MraZ is a bacterial transcriptional regulator. The site considered here combines a charged patch of strands and loops with the edge of a helix, and the binder is an antibody Fv.

MraZ sequence: MEDNAFTGAYSYNLDEKGRLMLPARLRVALSDTRLVLTCAIESCLWVFPRAQWDRFSSQISARASLFHAPSRAVLRRLIAPAQEVELDRAWRLFIPPSLREYAALEKDCLILGLSHCLEIWDRARYRAYLAESEADFRAGTETLQDLCL

Starting Fv: VH: EVQLQESGPSLVKPSQTLSLTCSVTGDTITIGEYSWIRKFPGNKLEYMGYIDYSGETGYHPSLKSRISITRDTSKNQYYLQLNSVTTEDTATYYCASLRQGVWGAGTTVTVSS VL: DIVLTQSPATLSVTPGDSVSLSCRASQSVDFLLHWYQQKSHESPRLLIKYISNLVSGIPSRFSGSGSGTDFTLSINSVETEDFGMYFCQQESEETDTFGGGTKLEIK

Structure prediction before any mutation:
């Protein structure tokens, strides 16, 4: 079954070899053990199952022009650093060093399920992000006033 | 498109070492796990072992004393070495990325005087 | 070692019949059970992964079900191209194992 509705927030430690356990809840939802890691817009990582990555990167490619500076900036941030990684037999995800550096990952990490992808944050940096993003949250909810629960 | 291809001898004498090469294209072998599987006459499959992204290996307990799986990342190849073969090692040998569901075409190895 | 026992060893059917192939594990394999088809002179082809997830490109007449230790591959309305060997496979942290296979043949 192809299930790409990721939810939840999970705390894990990055081991000395740069690996994080994948949450057990998410293991049964995966249709593939190959994932794509890249830089997110914030100082964190995005993690995509292969199918979601193909859709995401295809949409960016359809809009990007190599002759357009803002398009190149997006390609360099979101596409160029992307690396494919396979979960190991212990269901650990290896985080390449360059991506660890981008997100400034320390020992205590947080994995967030965001429907079609995951995010990986340093725990302390995520806490700081929440404290600093209250205005963004309030602005975002104003466009959602028509939601029917 | 990921492709795997086995190469090596088709005939090996008893007590010798069987050496096979798997050439991988369309994927980088340091990303994931790659395996060796063999099929005996009579259609029985046996998982032999793997090499993972970090170069660590795991082997079937019955083969552990005589099997070695290695790789050359610059050639994007990984290798099977099976020591002290007997006629019971006659089989078709496959390299595979089981997680991706990709198998080589297989190479038949006969162990015979 | 986890042992996978497939039954029957051989199944003779007429095209158009619907069939079920059994795979039993000696201990729980959770959801880590896969099905392969192997025709003569071909490599194994992955049909279903994680019990019931049909692989892209595999006809919808194939389906998988089961849990824990008992698993079933079903073929609804067998076609002539479906004859061949079928294997189940389990994953574990240490090593994988394959079942002994079921041969699906024309009656």
């Amino acid at each position: 079954m192809e299930d790409n509705a990721f939810t939840g927030a999970y705390s894990y430690n990055l081991d000395e070899k740069g690996r994080l356990m994948l949450p057990a809840r998410l293991r049964v939802a995966l249709s593939d053990t190959r994932l794509v890691l890249t830089c997110a817009i914030e100082s964190c990582l995005w993690v995509f199952p292969r199918a979601q990555w193909d859709r995401f990167s295809s949409q960016i490619s359809a809009r990007a022009s190599l002759f357009h500076a803002p398009s190149r900036a997006v390609l360099r941030r979101l596409i160029a650093p992307a690396q494919e990684v396979e979960l190991d037999r212990a269901w650990r995800l290896f985080i390449p060093p360059s991506l660890r550096e981008y997100a400034a990952l320390e020992k205590d990490c947080l994995i967030l399920g965001l429907s079609h992808c995951l995010e990986i944050w340093d725990r302390a940096r995520y806490r700081a992000y929440l404290a600093e993003s209250e205005a963004d949250f309030r602005a975002g909810t104003e466009t959602l006033q028509d939601l029917c629960l | 498109e990921v492709q795997l291809q086995e190469s090596g001898p088709s005939l090996v004498k008893p007590s010798q070492t069987l050496s096979l090469t798997c050439s991988v294209t369309g994927d980088t072998i340091t990303i994931g796990e790659y395996s060796w599987i063999r099929k005996f006459p009579g259609n029985k499959l046996e998982y032999m072992g793997y090499i993972d992204y970090s170069g660590e290996t795991g082997y079937h307990p019955s083969l552990k004393s005589r099997i070695s799986i290695t790789r050359d990342t610059s050639k994007n190849q990984y290798y099977l070495q099976l020591n002290s073969v007997t006629t019971e090692d006659t089989a078709t040998y496959y390299c595979a990325s089981l997680r991706q569901g990709v198998w080589g075409a297989g190479t038949t190895v006969t162990v015979s005087s | 070692d986890i042992v996978l026992t497939q039954s029957p060893a051989t199944l003779s059917v007429t095209p158009g019949d619907s069939v079920s192939l059994s795979c039993r594990a000696s201990q729980s394999v959770d959801f880590l059970l896969h099905w392969y088809q192997q025709k003569s002179h071909e490599s194994p082809r992955l049909l279903i992964k994680y019990i019931s997830n049909l692989v892209s490109g595999i006809p919808s007449r194939f389906s998988g079900s089961g849990s824990g230790t008992d698993f079933t591959l079903s073929i609804n309305s067998v076609e002539t191209e479906d004859f061949g060997m079928y294997f189940c496979q389990q994953e574990s942290e240490e090593t994988d194992t394959f079942g002994g296979g079921t041969k699906l043949e024309i009656k």

Binder residues are labelled HC (heavy chain) or LC (light chain) and numbered sequentially along each chain; unlabelled residues belong to MraZ. All structures and outcomes are computed predictions, and real binding may differ. Each mutant is built from and compared with the reference, the best design so far.

## Mutant 1

HC G32S + LC K49Y + LC Y50P + LC S52N alters HC Gly32, near Arg34 and Glu86; LC Lys49, hydrogen-bonded to the Ser31 backbone; LC Tyr50, grazing Trp91; and the noncontacting LC Ser52. The mutant is far inferior by the score and cannot be placed reliably. Proline may distort the loop just where a hydrogen bond is removed.

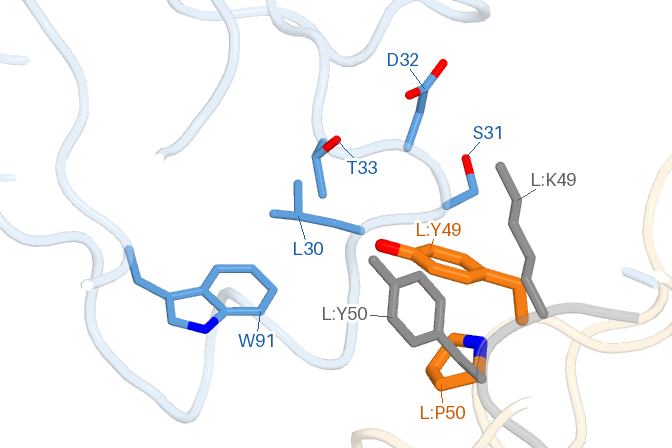
LC K49Y + LC Y50P near Ser31 and Trp91, with old side chains gray, new ones orange and MraZ residues blue. Dashes in these pictures mark polar contacts in a single prediction; only those that persist from model to model count as bonds in the text.

## Mutant 2

In HC Y34G + HC R99K + LC F31Y + LC D96S, HC Tyr34 brushes Arg34, HC Arg99 contacts Thr33, Glu86 and Leu87, LC Phe31 rests on Arg27, Val28 and Trp91, and LC Asp96 pairs with Arg89. By the score, the result is far inferior. Its pose is uncertain; removing a salt bridge and an aromatic ring may both contribute.

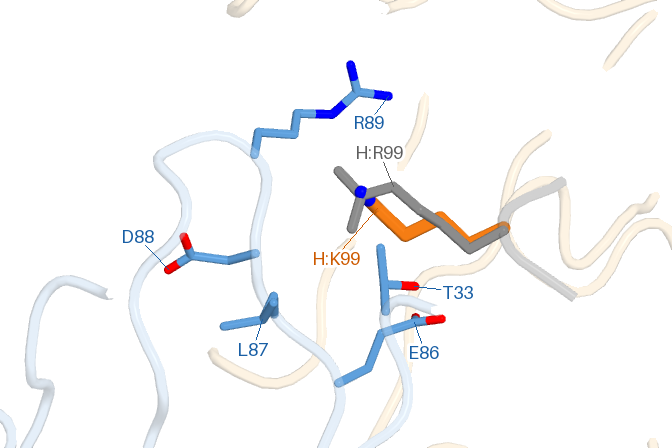
HC R99K beside Thr33, Glu86 and Leu87.

## Mutant 3

HC E33Q + LC N53G + LC D96G replaces both acids that form salt bridges with Arg89, plus LC Asn53, which skims Leu30. This mutant is far inferior by the score. No dependable pose emerges, plausibly because Arg89 loses both countercharges.

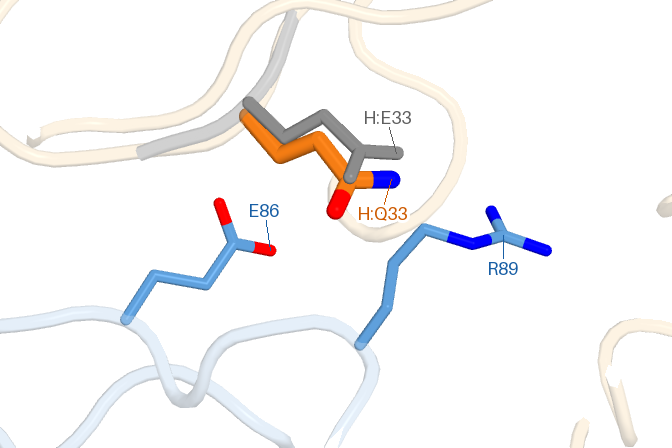
HC E33Q with Glu86 and Arg89.

## Mutant 4

HC T30A + HC I31T + LC N53T changes two peripheral residues and HC Ile31, which lies against Arg34, Glu84 and Val85. The score marks it far inferior, with no settled pose. Smaller, polar threonine may cover these strands poorly.

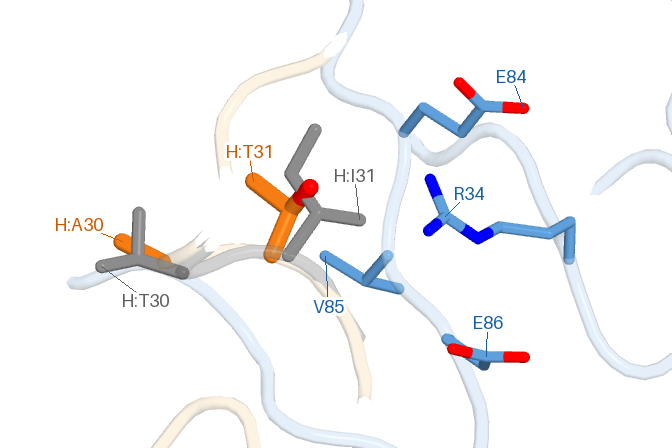
HC T30A + HC I31T near Arg34, Glu84 and Val85.

## Mutant 5

HC Y53N + LC N53L replaces HC Tyr53, which leans on Phe94, and LC Asn53 beside Leu30. The mutant is comparable by the score. HC Asn53 hydrogen-bonds to the Glu86 backbone and LC Leu53 meets Ser31, perhaps offsetting lost packing on Phe94 and, at HC Ile31, on Val85. The reference is unchanged.

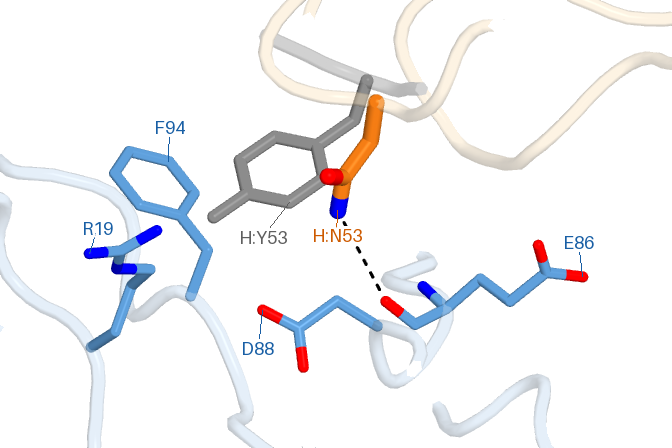
HC Y53N with Glu86 and Phe94.

## Mutant 6

HC I31R + HC E56D changes the isoleucine over the strands and shortens the acid paired with Lys17. It proves inferior by the score. The salt bridge survives, and HC Tyr53 gains contacts with Arg19 and Asp88. HC Arg31 retains Glu84 and adds a backbone hydrogen bond with Glu86 but leaves Arg34 and Val85, suggesting that isoleucine fits better.

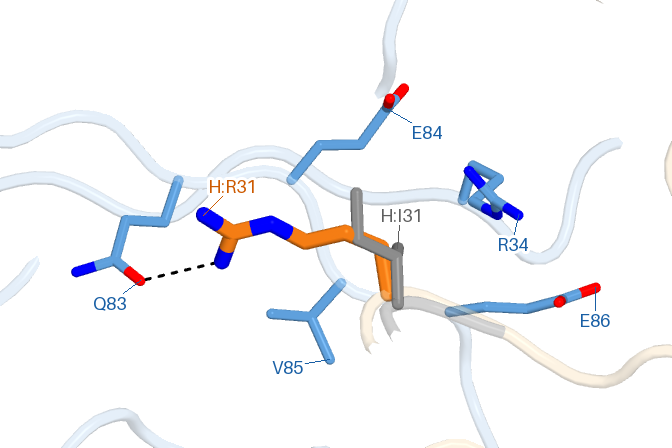
HC I31R among Arg34, Glu84, Val85 and Glu86.

## Mutant 7

HC G32R + HC Y53E replaces the glycine near Arg34 and Glu86 and the tyrosine on Phe94. The pair is far inferior by the score, and its placement is unreliable. Arginine may crowd the glycine's space, while nearby Glu86 and Asp88 may repel glutamate.

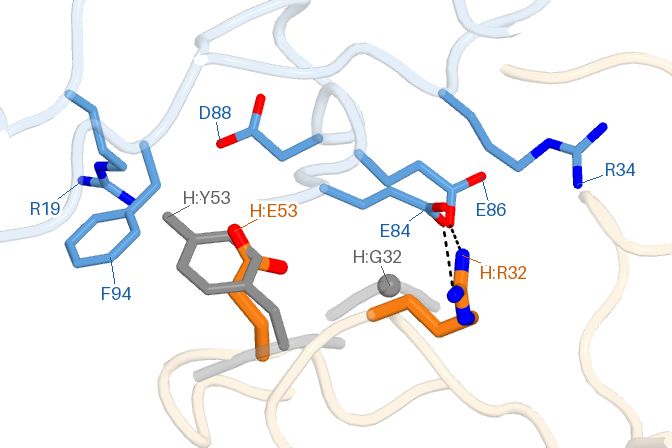
HC G32R + HC Y53E with Arg34, Glu86, Asp88 and Phe94.

## Mutant 8

HC R99K + LC N53V + LC L54R alters HC Arg99, which packs against Thr33 and Glu86 and hydrogen-bonds to the Leu87 backbone, and two LC residues with little or no contact. Superior by the score, it becomes the reference. HC Lys99 keeps only the Glu86 contact, LC Val53 grazes Ser31, and LC Arg54 has no steady partner. These contacts do not explain the gain.

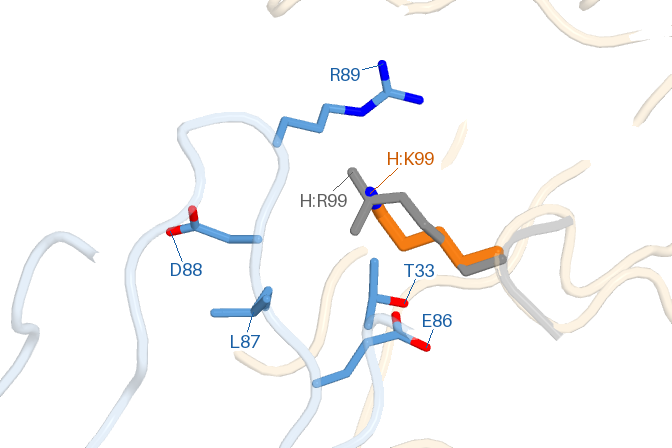
HC R99K with Thr33, Glu86 and Leu87.

## Mutant 9

In HC D27E + HC Y34F + LC Y50F, HC Asp27 pairs with Arg34, HC Tyr34 brushes that arginine, and LC Tyr50 now rests on Ser31 and Trp91. The outcome is inferior by the score. HC Glu27 keeps the salt bridge, but HC Phe34 loses Arg34 and LC Phe50 loses Trp91. HC Glu33's packing on Arg89 and HC Glu56's bridge to Lys17 also disappear, apparently outweighing new HC Tyr53 contacts with Asp88.

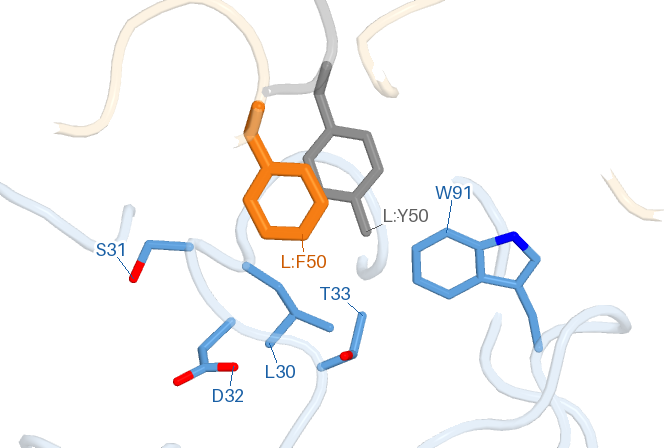
LC Y50F beside Ser31 and Trp91.

## Mutant 10

HC I31V + HC Y50H + HC Q100G + LC S92N alters HC Ile31 and HC Gln100, both on Arg34; HC Tyr50, against Arg89; and LC Ser92, whose backbone hydrogen-bonds to Arg89. By the score it is far inferior, with an unresolved pose. Smaller side chains may leave both arginines poorly enclosed.

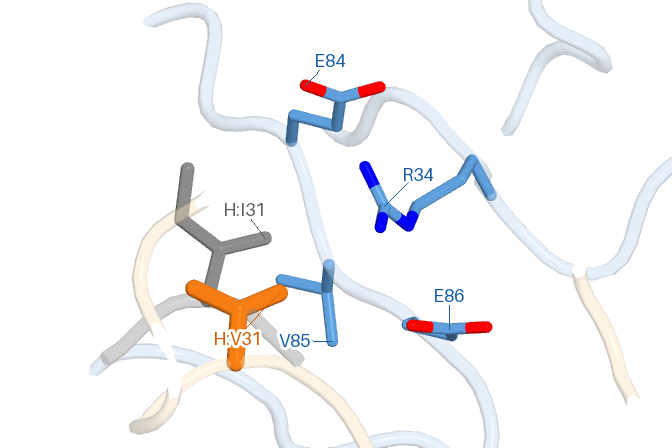
HC I31V near Arg34, Glu84 and Val85.

## Mutant 11

LC L32V + LC S92N changes LC Leu32, now just touching Trp91, and the serine bonded to Arg89. This pair is superior by the score and is carried forward. Both contacts persist, as a backbone bond can despite a new side chain. LC Glu91 now packs against Arg89, which may explain the gain.

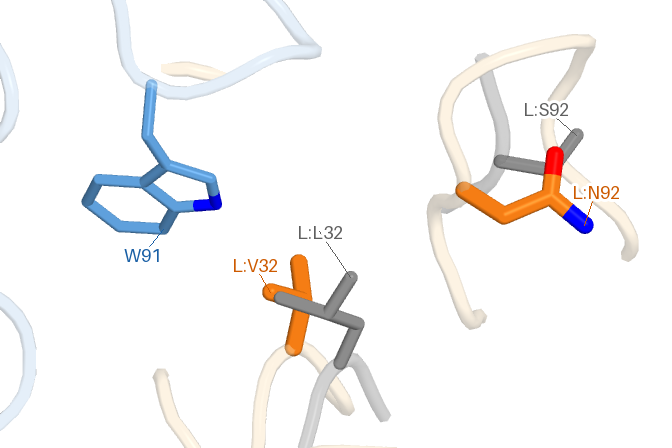
LC L32V + LC S92N with Trp91.

## Mutant 12

HC G32F + HC Y53E + LC Y50D replaces the glycine near Arg34 and the tyrosines on Phe94 and Trp91. The score rates it far inferior, and no trustworthy pose results. Acids may be poor partners for these aromatic rings, and phenylalanine may not fit where glycine did.

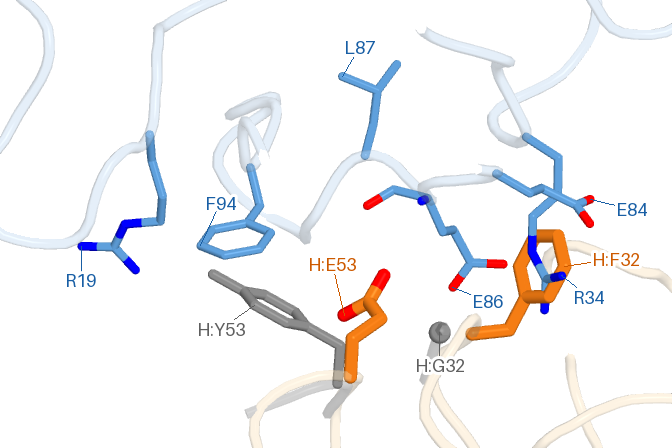
HC G32F + HC Y53E laid onto the reference pose, with Arg34, Glu86 and Phe94.

## Mutant 13

HC T28S + HC Y53R + HC S54D + LC E91S changes the noncontacting HC Thr28 and HC Ser54, HC Tyr53 on Phe94, and LC Glu91 on Arg89. The mutant is superior by the score and becomes the reference. HC Arg53 still lies against Phe94, as suits a cation beside an aromatic ring. LC Ser91 hydrogen-bonds to Arg89 and HC Lys99 to the Leu87 backbone. Both bonds probably help, though no substitution is isolated.

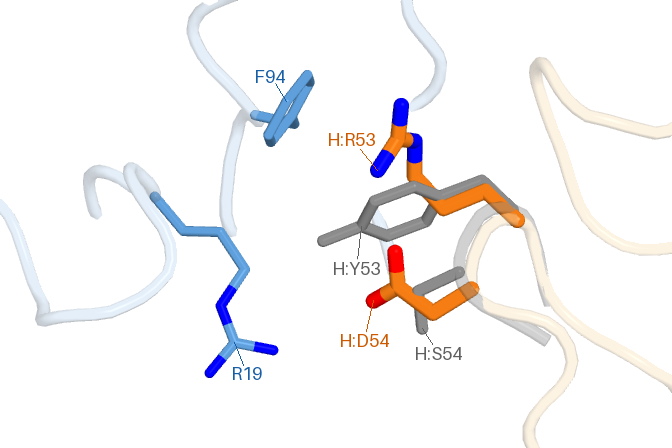
HC Y53R + HC S54D near Arg19 and Phe94.

## Mutant 14

HC K99E + LC T95S alters the lysine contacting Glu86 and Leu87 and a threonine grazing Arg89. It is far inferior by the score and lacks a credible pose. Glutamate probably repels Glu86 and cannot donate the hydrogen bond to Leu87.

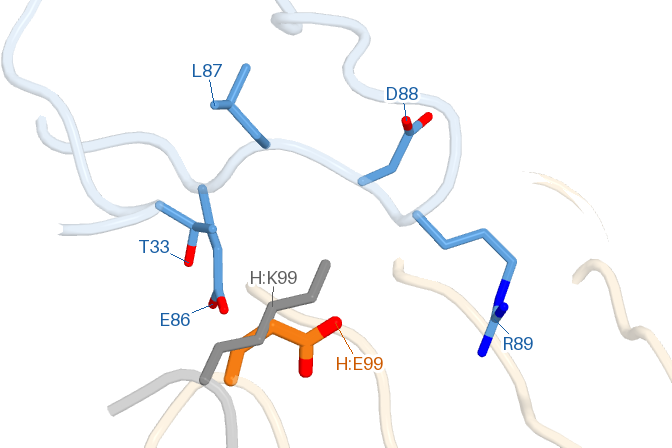
HC K99E with Glu86, Leu87 and Asp88.

## Mutant 15

HC E33L + HC R53Y + HC K99R + LC V55A replaces the glutamate paired with Arg89 and the noncontacting LC Val55, and restores the starting residues facing Phe94 and Glu86. By the score, this combination is far inferior. HC Tyr53 adds Asp88, HC Arg99 trades Glu86 for Thr33, and LC Glu93 gains a backbone bond to Arg89. HC Leu33 keeps its backbone bond to Glu86 and its packing on Arg89 but forms no salt bridge. That loss is a likely cause, although the reversions may contribute.

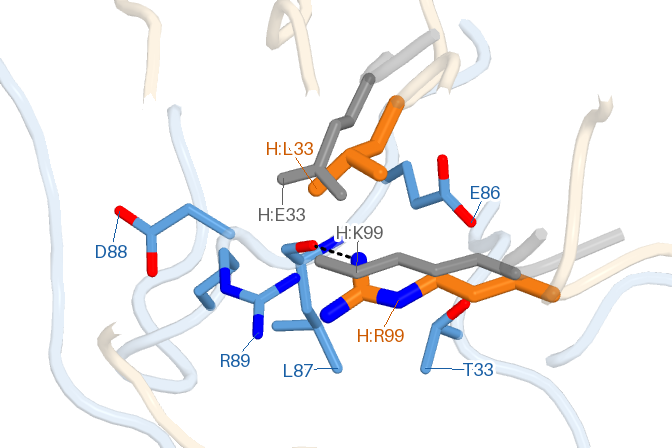
HC E33L + HC K99R with Thr33, Glu86 and Arg89.

## Mutant 16

HC E33D + LC F31Y + LC Y50S shortens the acid paired with Arg89 and alters two rings on Trp91, one also touching Arg27. The result is far inferior by the score, with a doubtful pose. Aspartate may fall short of Arg89, and serine offers Trp91 little surface.

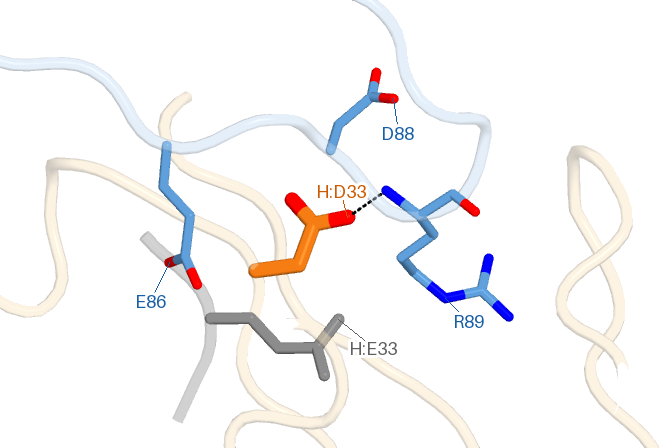
HC E33D with Glu86 and Arg89.

## What the predictions favor

The best design is mutant 13, which also carries the substitutions of mutants 8 and 11. It is far superior to the start by the score, and its interface is predicted with confidence.

Final Fv: VH: EVQLQESGPSLVKPSQTLSLTCSVTGDSITIGEYSWIRKFPGNKLEYMGYIDRDGETGYHPSLKSRISITRDTSKNQYYLQLNSVTTEDTATYYCASLKQGVWGAGTTVTVSS VL: DIVLTQSPATLSVTPGDSVSLSCRASQSVDFVLHWYQQKSHESPRLLIKYISVRVSGIPSRFSGSGSGTDFTLSINSVETEDFGMYFCQQSNEETDTFGGGTKLEIK

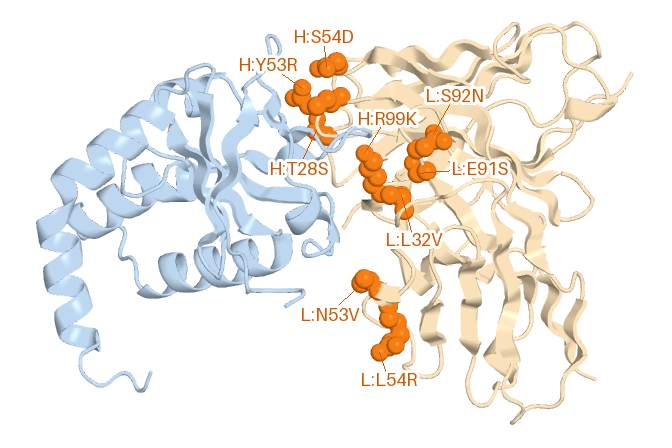
The final complex, with MraZ pale blue, the Fv pale orange and side chains that differ from the start as orange spheres.

Because substitutions were made in groups, preferences at single positions are inferences. The predictions chiefly favor enclosing Arg89 with the acids HC Glu33 and LC Asp96, the ring of HC Tyr50, and hydrogen bonds from HC Tyr47, LC Ser91 and the LC Asn92 backbone. Arg34 is served by the acid HC Asp27 and packing from HC Ile31 and HC Gln100. Glu86 suits a positive side chain at HC 99, Phe94 accepts arginine or tyrosine at HC 53, and Trp91 favors the aromatic LC Phe31 and LC Tyr50. LC Lys49 donates a hydrogen bond to the Ser31 backbone.

The changes to avoid are neutralizing or shortening the acids that pair with Arg89, placing glutamate at HC 53 or HC 99, and replacing HC Ile31, HC Gly32 or the two rings on Trp91.